Biochemist: A phenylalanine stands among charged residues at this site on a bacterial type II secretion system protein, and a 65-residue minibinder lies across it.

The target sequence is MTLGLLVAVPVLETQLKRENEEELIFRGQQYVEAIRLYQLKRPGSFPQSLEELTKEKCLRRLYPDPASKSGQWNLLLIPPVTASPGTGAQAGGTDKLLVATPAGLKKISRPQIVGVVSSSPEKSVRIYDGEEYYQKWLFYYGQTPGKKPQLIYQTAEK

The starting binder is DIIIIIIKKFLKYVKILYKRFIERLDYYEWNPSYRGKPELYKKEKRRFRRKLFRLFILFIIVLLA

Co-folded model of the target and the binder:
């Protein structure tokens, strides 16, 4: 009598998780497209906040992160030129990316947002670009499949 | 009780699928790069119907159990 219920609930929950992962990827790609459009409108510039993408009509709305409980995205930034002379000093360089929280973004002078990444530390069902954790699923402008940038995590220290 | 909880879970999933389907169609209308490409709309409609069909089959299996 109840064997179908024991199988159906886990199957439904797995399908929902896979649907959320598909949506996470779609939303991440929308932010990348929005940044690409921002680049077309303002060559050589990157938005300093996600709100600029909607203000410049590069993104329809700020889609929340479906994998995190807060819905907040972590931000992928071009590292400051003076902090790492072997990085982003060349236009279009994507060897290193700074990962910042929205709160940490306020501590950065003239941030240059190139993408987003989920703030969720949970393990995925799907493998995206060789990664099994949502916080490692990167969506950024200039991304080449299989090329893994070095991630520099912004500390929450003063 | 238990049956009501399961029905609510299926309805919640259907609502999520429909909301996301509508949002993708809205995005394709909004973005000039995709506007007026009917193959994209057909692809999203087929994907949505396939997901609903799978969910309907699962629901029938649960009811027969």
């Amino acid at each position: 009598m109840t064997l179908g219920l024991l199988v159906a609930v886990p199957v439904l929950e797995t399908q929902l998780k896979r649907e959320n992962e598909e949506e996470l990827i779609f939303r991440g790609q929308q932010y990348v497209e929005a940044i690409r459009l921002y680049q077309l409108k303002r060559p050589g510039s990157f938005p300093q906040s996600l709100e600029e993408l909607t203000k410049e009509k590069c993104l329809r709305r700020l889609y929340p992160d479906p994998a995190s409980k807060s819905g907040q995205w972590n931000l992928l930034l071009i590292p400051p030129v003076t902090a790492s002379p072997g990085t982003g000093a060349q236009a279009g360089g994507t060897d290193k990316l700074l990962v910042a929280t929205p709160a940490g973004l306020k501590k950065i002078s003239r941030p240059q947002i190139v993408g987003v990444v989920s703030s969720s530390p949970e393990k995925s069902v799907r493998i995206y670009d060789g990664e099994e954790y949502y916080q490692k699923w990167l969506f950024y402008y200039g991304q080449t499949p299989g090329k893994k940038p070095q991630l520099i995590y912004q500390t929450a220290e003063k | 009780d238990i049956i009501i909880i399961i029905i609510k879970k299926f309805l919640k999933y259907v609502k999520i699928l429909y909301k996301r389907f509508i949002e993708r169609l809205d995005y394709y209308e909004w973005n000039p790069s995709y506007r007026g490409k009917p193959e994209l709309y057909k692809k999203e409609k087929r994907r949505f119907r396939r997901k609903l069909f799978r969910l309907f089959i699962l629901f029938i299996i649960v009811l027969l159990a």

Structural biologist: Every structure and outcome here comes from computation, not from measured binding.

Biochemist: In the binder's first helix, Y13 touches target L12, Q15, L16 and E19, and W30 lies against target K57 through R60. Should I expect Y13L with W30Y to boost binding?

Structural biologist: Yes, a boost is predicted, and this becomes the running best. L13 keeps target L12 and L16, a hydrophobic match, while Y30 hydrogen-bonds to the target's K57 backbone. Binder S33 gains hydrogen bonds to target E33 and R36. Either mutation could be responsible.

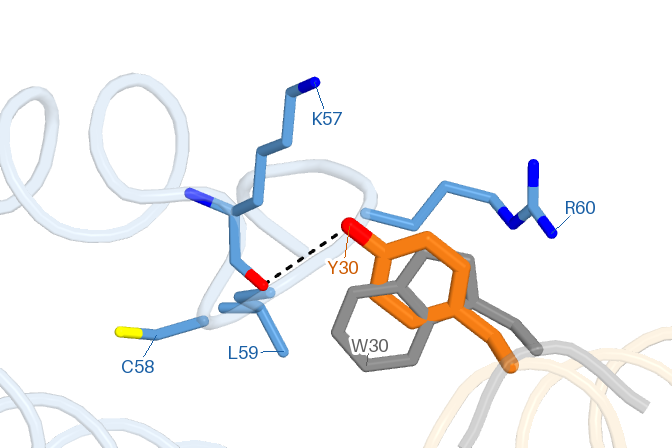
W30Y beside target K57, C58, L59 and R60, with the old side chain gray, the new one orange and the target blue. The close-ups each come from a single predicted structure, whose polar contacts are dashed; only those that persist from model to model count as bonds in the text.

Biochemist: Binder I6 touches target L5, and binder R20 forms a salt bridge with target E19 and a hydrogen bond with N20. Is I6L with R20L predicted to improve on the running best?

Structural biologist: No, a step backward. L6 only grazes the target. L20 still touches target E19 and E23, but leucine cannot supply the polar bonds this acidic patch probably favors.

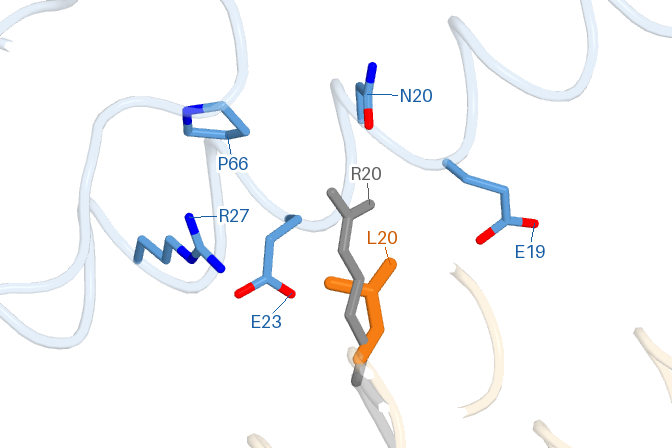
R20L with target E19, N20, E23 and R27.

Biochemist: Binder R24 pairs with target E23 and touches F26, while Y30 meets target K57, L59 and R60. Is the effect of R24A with Y30R on affinity positive, negative or null?

Structural biologist: Strongly negative in the prediction, with no reliable placement of the binder. Removing a salt bridge could contribute, as could putting arginine near two basic residues.

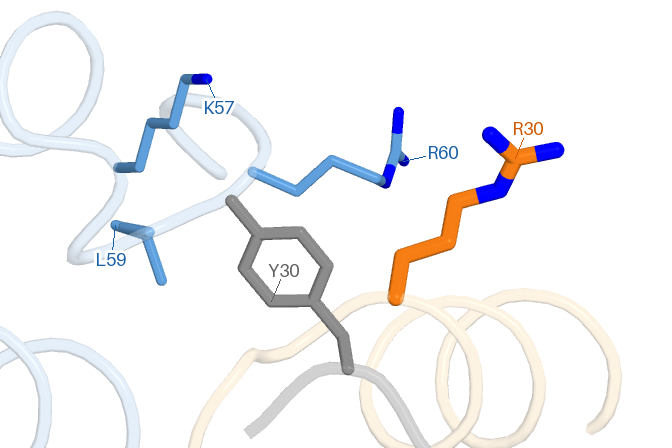
Y30R with target K57, L59 and R60.

Biochemist: Binder I5 grazes target V9, Y28 rests on target F26, and R54, in the second helix, skims target Q15. Can I5L, Y28E and R54N be regarded as beneficial?

Structural biologist: No, they are predicted to be very detrimental. L5 settles against target V9, but E28 and N54 make no lasting contact. Losing the aromatic partner of F26 is one plausible cause.

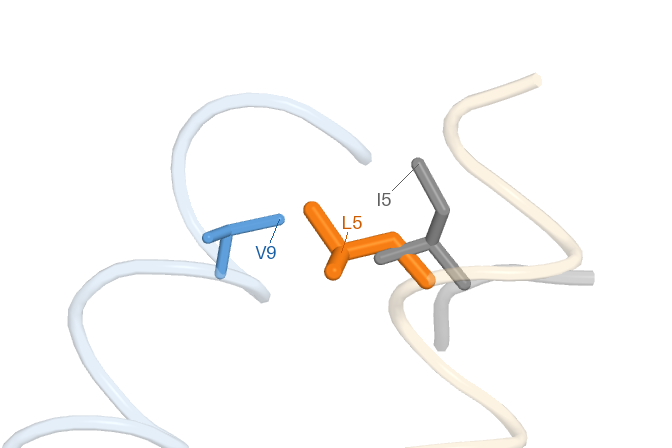
I5L with target V9.

Biochemist: Binder Y30 holds target K57, L59 and R60, and the loop residue N31 brushes target E33 and L37. Do you estimate that Y30L with N31Q strengthens, weakens or preserves binding?

Structural biologist: Weakens it greatly, by this estimate. Q31 hydrogen-bonds to the target's C58 backbone, but L30 keeps only R60, and binder R20 loses its salt bridge. Leucine may cover this target loop less well than a ring.

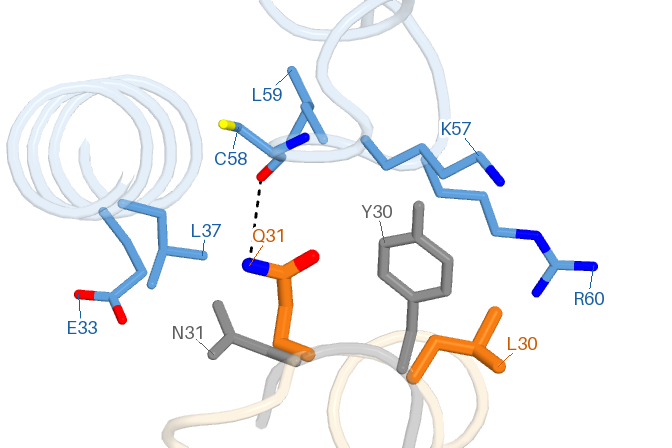
Y30L and N31Q with target E33, L37 and K57 through R60.

Biochemist: At the binder's ends, I2 touches target L5 and A65 has no stable contact. How do I2L and A65L alter the interaction?

Structural biologist: The modelled interaction is enhanced, and both are carried forward. L2 keeps target L5, and L65 reaches target G4, perhaps extending the hydrophobic contact. The gain comes despite binder Y30 losing its backbone hydrogen bond.

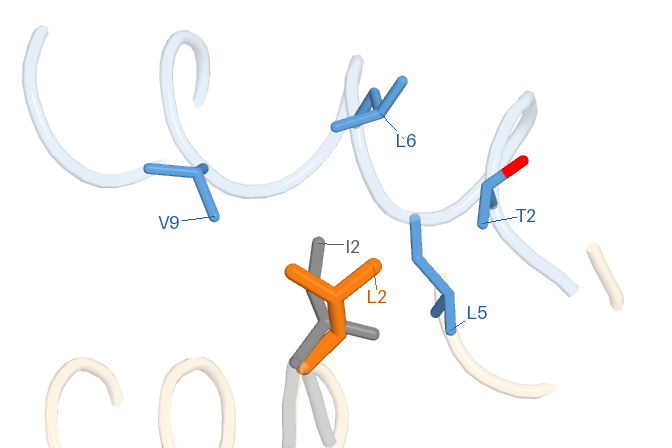
I2L with target T2, L5, L6 and V9.

Biochemist: Binder R20 and R24 form salt bridges with target E19 and E23, respectively. Should I expect a boost from R20V with R24E?

Structural biologist: No, expect a steep decline, with no dependable pose predicted. Both positive charges go and a negative one arrives facing glutamates, which probably turns attraction into repulsion.

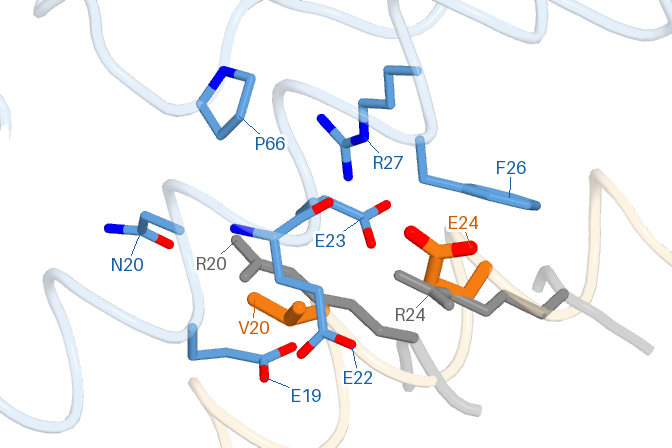
R20V and R24E laid onto the earlier design's pose, near target E19, E22, E23 and F26.

Biochemist: Binder D26 pairs with target R60, Y30 lies on target K57, L59 and R60, and Y34 grazes target E33. Is the design with D26A, Y30W and Y34E a predicted improvement?

Structural biologist: No, it falls behind. W30 adds target C58, but A26 hardly reaches R60 and E34 has no steady partner. The missing salt bridge may outweigh the larger ring.

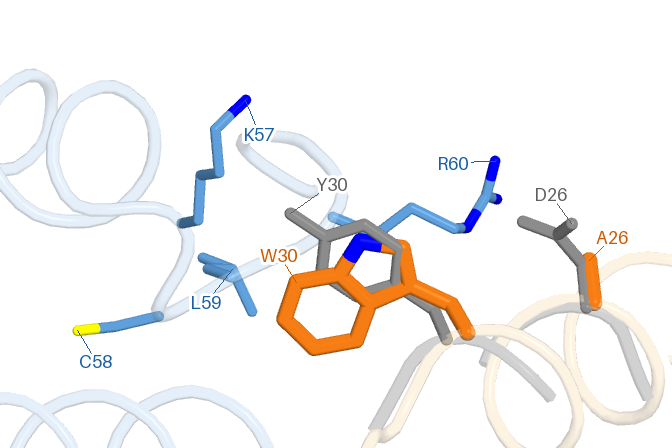
Y30W and D26A with target K57 through R60.

Biochemist: Binder F10 skims target L12, and L17 rests on target E19. Is the effect of F10W with L17Y positive, negative or null?

Structural biologist: Null, as modelled, so the running best stands. W10 still skims L12 and Y17 still rests on E19, so the extra bulk seems to add little.

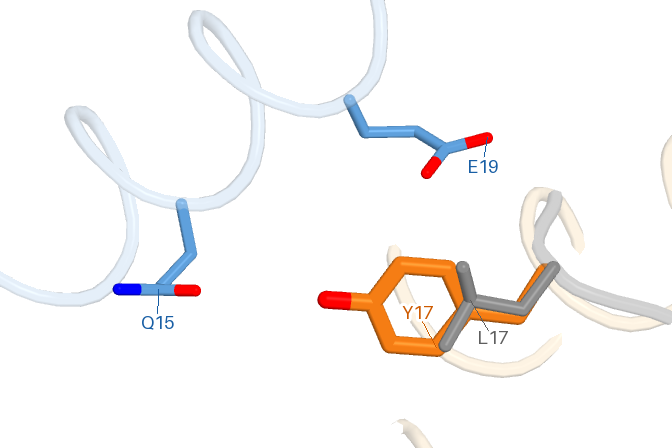
L17Y with target Q15 and E19.

Biochemist: In the binder's loop, S33 hydrogen-bonds to target E33 and R36, while R35 has no regular partner. Would S33E with R35K be beneficial?

Structural biologist: No, the prediction is sharply unfavorable. The new glutamate pairs with target R36 but sits near the like charge of target E33, and K35 remains unengaged. A small neutral hydroxyl probably suits that mixed pair better.

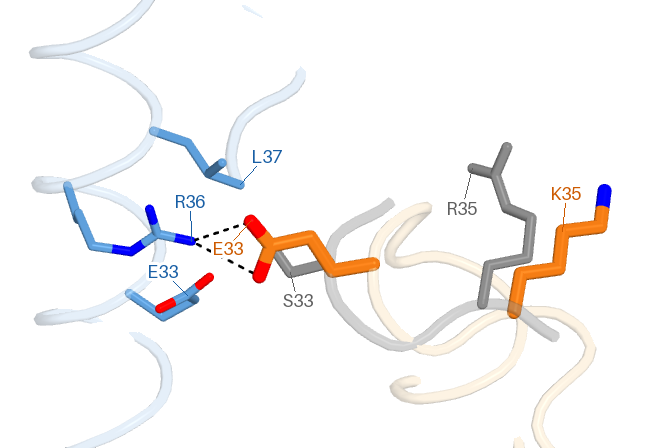
S33E and R35K with target E33, R36 and L37.

Biochemist: Binder K9 touches target V9 and pairs with E13, L13 sits on target L16, and R47 grazes target E22. What is your best estimate for K9L, L13R and R47V?

Structural biologist: Binding weakens greatly, by this estimate. L9 and V47 lose touch with the target. R13 keeps L16 and pairs with target E19, but binder R20 loses that partner, so the arginines may compete.

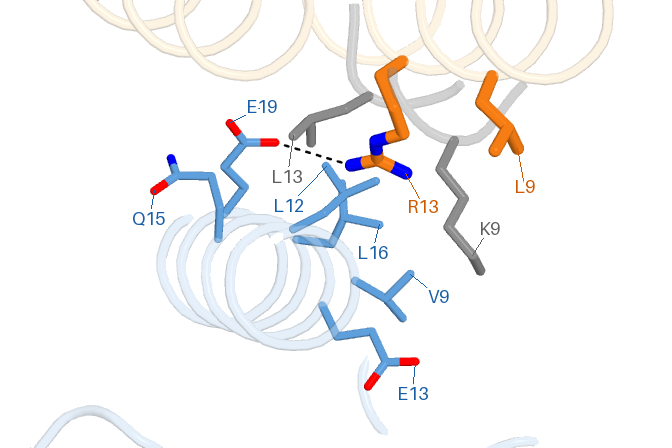
L13R and K9L with target V9, E13, L16 and E19.

Biochemist: Binder L17 touches target E19, and R24 engages target E23 and F26. State how L17G with R24K alters the interaction.

Structural biologist: It is greatly diminished in the model. G17 loses its contact, and K24 keeps F26 but not the salt bridge. Lysine may lack the reach, and glycine may loosen the helix.

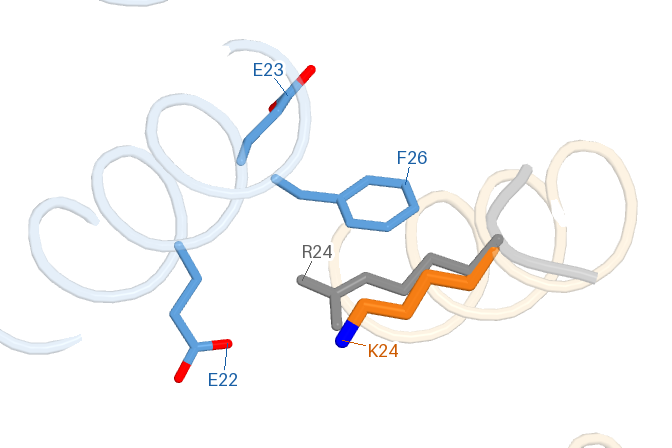
R24K with target E22, E23 and F26.

Biochemist: Binder Y30 spans target K57, L59 and R60, and N31 brushes target E33 and L37. Should Y30H with N31K boost binding?

Structural biologist: No, a large decline is expected. K31 pairs with target E33, but binder S33 loses both hydrogen bonds, and H30 keeps only R60. Lysine may displace the serine, while the smaller ring covers less.

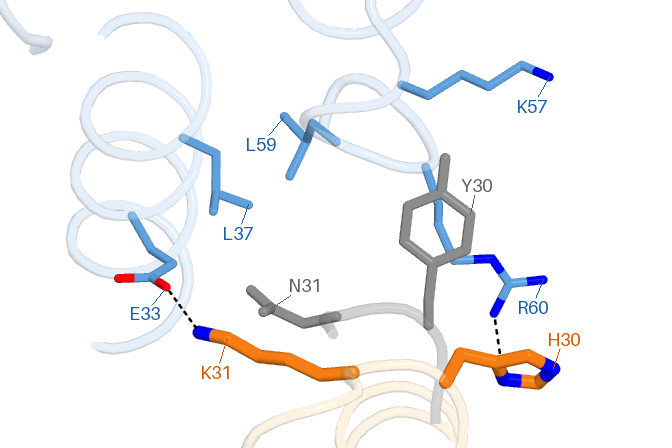
Y30H and N31K with target E33, L37, K57, L59 and R60.

Biochemist: Binder E23 pairs with target R27 and R61, though near the target's own E23. Binder Y27 touches target F26 and Q30, and Y30 covers K57, L59 and R60. Are E23R, Y27V and Y30F predicted to improve matters?

Structural biologist: No, they are a setback. V27 and F30 keep the same partners. R23 pairs with target E23 and touches Y63, but faces the like charge of R27. Trading two salt bridges for one may be the cost.

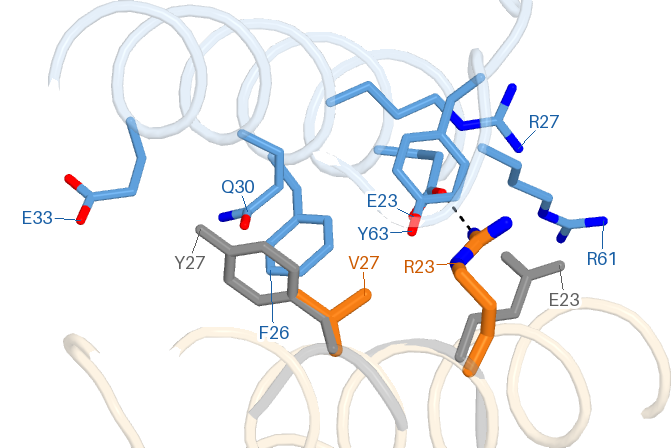
E23R and Y27V with target E23, F26, R27, Q30, R61 and Y63.

Biochemist: Binder I22, in the first helix, and I57 and I60, in the second, make no steady target contact. Is the effect of I22L, I57K and I60K positive, negative or null?

Structural biologist: Positive, by prediction, giving a new running best. None of the three engages the target, though binder L2 gains target L6 and L13 gains Q15. The contacts don't clearly explain it; lysines may simply suit exposed positions better.

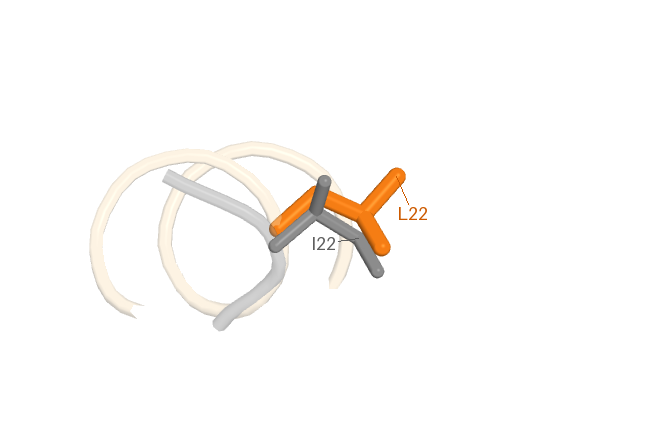
I22L, with no target residue close enough to draw.

Biochemist: Binder I16 grazes target L16 and E19, and L17 rests on E19. Can I16A with L17Y be considered beneficial?

Structural biologist: No, it is predicted to be detrimental. Y17 keeps E19 and A16 only skims it, while binder R24 loses its salt bridge. L17Y was tolerated earlier, so suspicion leans toward the alanine.

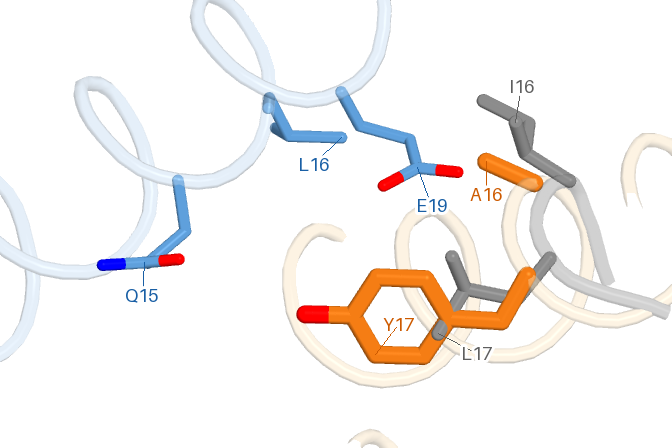
L17Y and I16A with target Q15, L16 and E19.

Biochemist: Binder Y27 touches target F26 and Q30, and K51 pairs with target E19 and E22. Does Y27M with K51H strengthen, weaken or preserve binding?

Structural biologist: Preserves it, by this estimate, and the running best stays. M27 keeps both partners, while H51 only brushes the glutamates. A new hydrogen bond from binder Y34 to target Q30 may compensate.

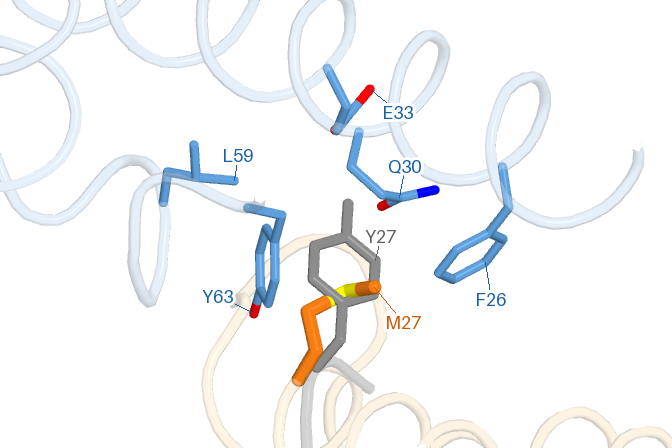
Y27M with target F26, Q30, E33 and L59.

Biochemist: Binder L13 lies on target Q15 and L16, and I16 skims target L16 and E19. How do L13F and I16E alter the interaction?

Structural biologist: The computed interaction is much diminished. F13 touches target L16 and E19, E16 grazes target R27, and binder I6 loses target L5 and A8. The ring may shift the helix, or the acid may be unwelcome near E19.

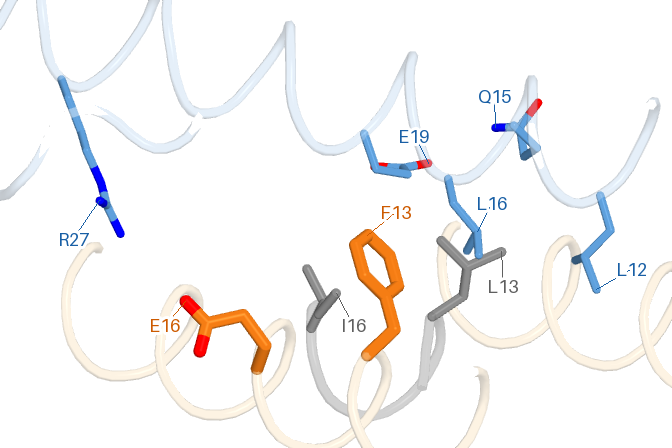
L13F and I16E with target L12, Q15, L16, E19 and R27.

Biochemist: Binder F10 grazes target L12, I16 brushes target L16 and E19, and L25 has no stable contact. Should I expect a boost from F10I, I16A and L25M?

Structural biologist: No, a large drop is predicted. I10 nestles against L12, but A16 and M25 have no lasting partner. The contacts explain little, although every design replacing binder I16 has fared worse.

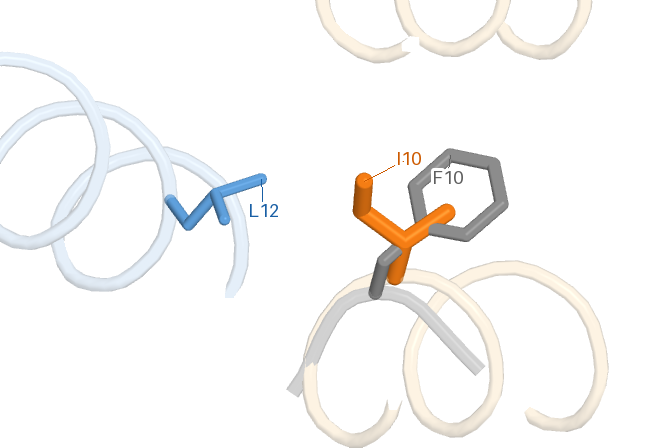
F10I with target L12.

Biochemist: Which design is best overall?

Structural biologist: The one carrying I2L, Y13L, I22L, W30Y, I57K, I60K and A65L. It is predicted to be far better than the start, with a confidently modelled interface.

Its sequence is DLIIIIIKKFLKLVKILYKRFLERLDYYEYNPSYRGKPELYKKEKRRFRRKLFRLFKLFKIVLLL

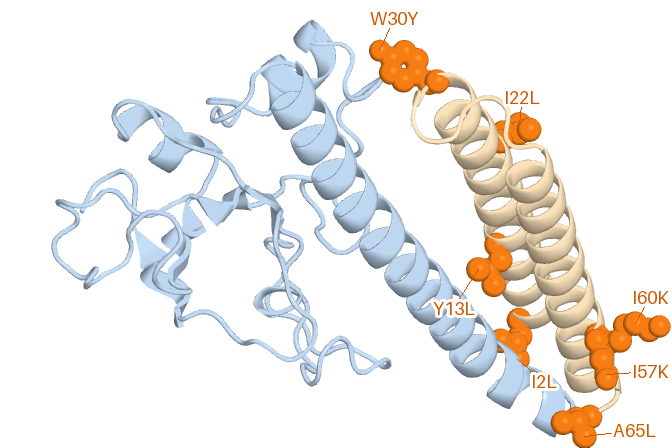
The final complex, with the target pale blue, the binder pale orange and side chains that differ from the start as orange spheres.

Biochemist: What does this target want from a binder?

Structural biologist: The predictions favor aliphatic side chains at binder positions 2, 3, 6, 13, 58 and 62, along the target's hydrophobic stretch from L5 to L16, with isoleucine kept at 16. Charges should be complementary: binder K9 for target E13, R20 and R24 for target E19 and E23, and binder E23 and D26 for target R27, R61 and R60. Target F26 is covered by binder Y28 and by tyrosine or methionine at 27. The models also favor tyrosine at 30 against the target's K57 to R60 loop, and serine at 33 between target E33 and R36.

They argue against replacing either central arginine, putting smaller or charged residues at 30, or adding acids near the target's glutamates. Since the mutations always came in groups, each preference is an inference.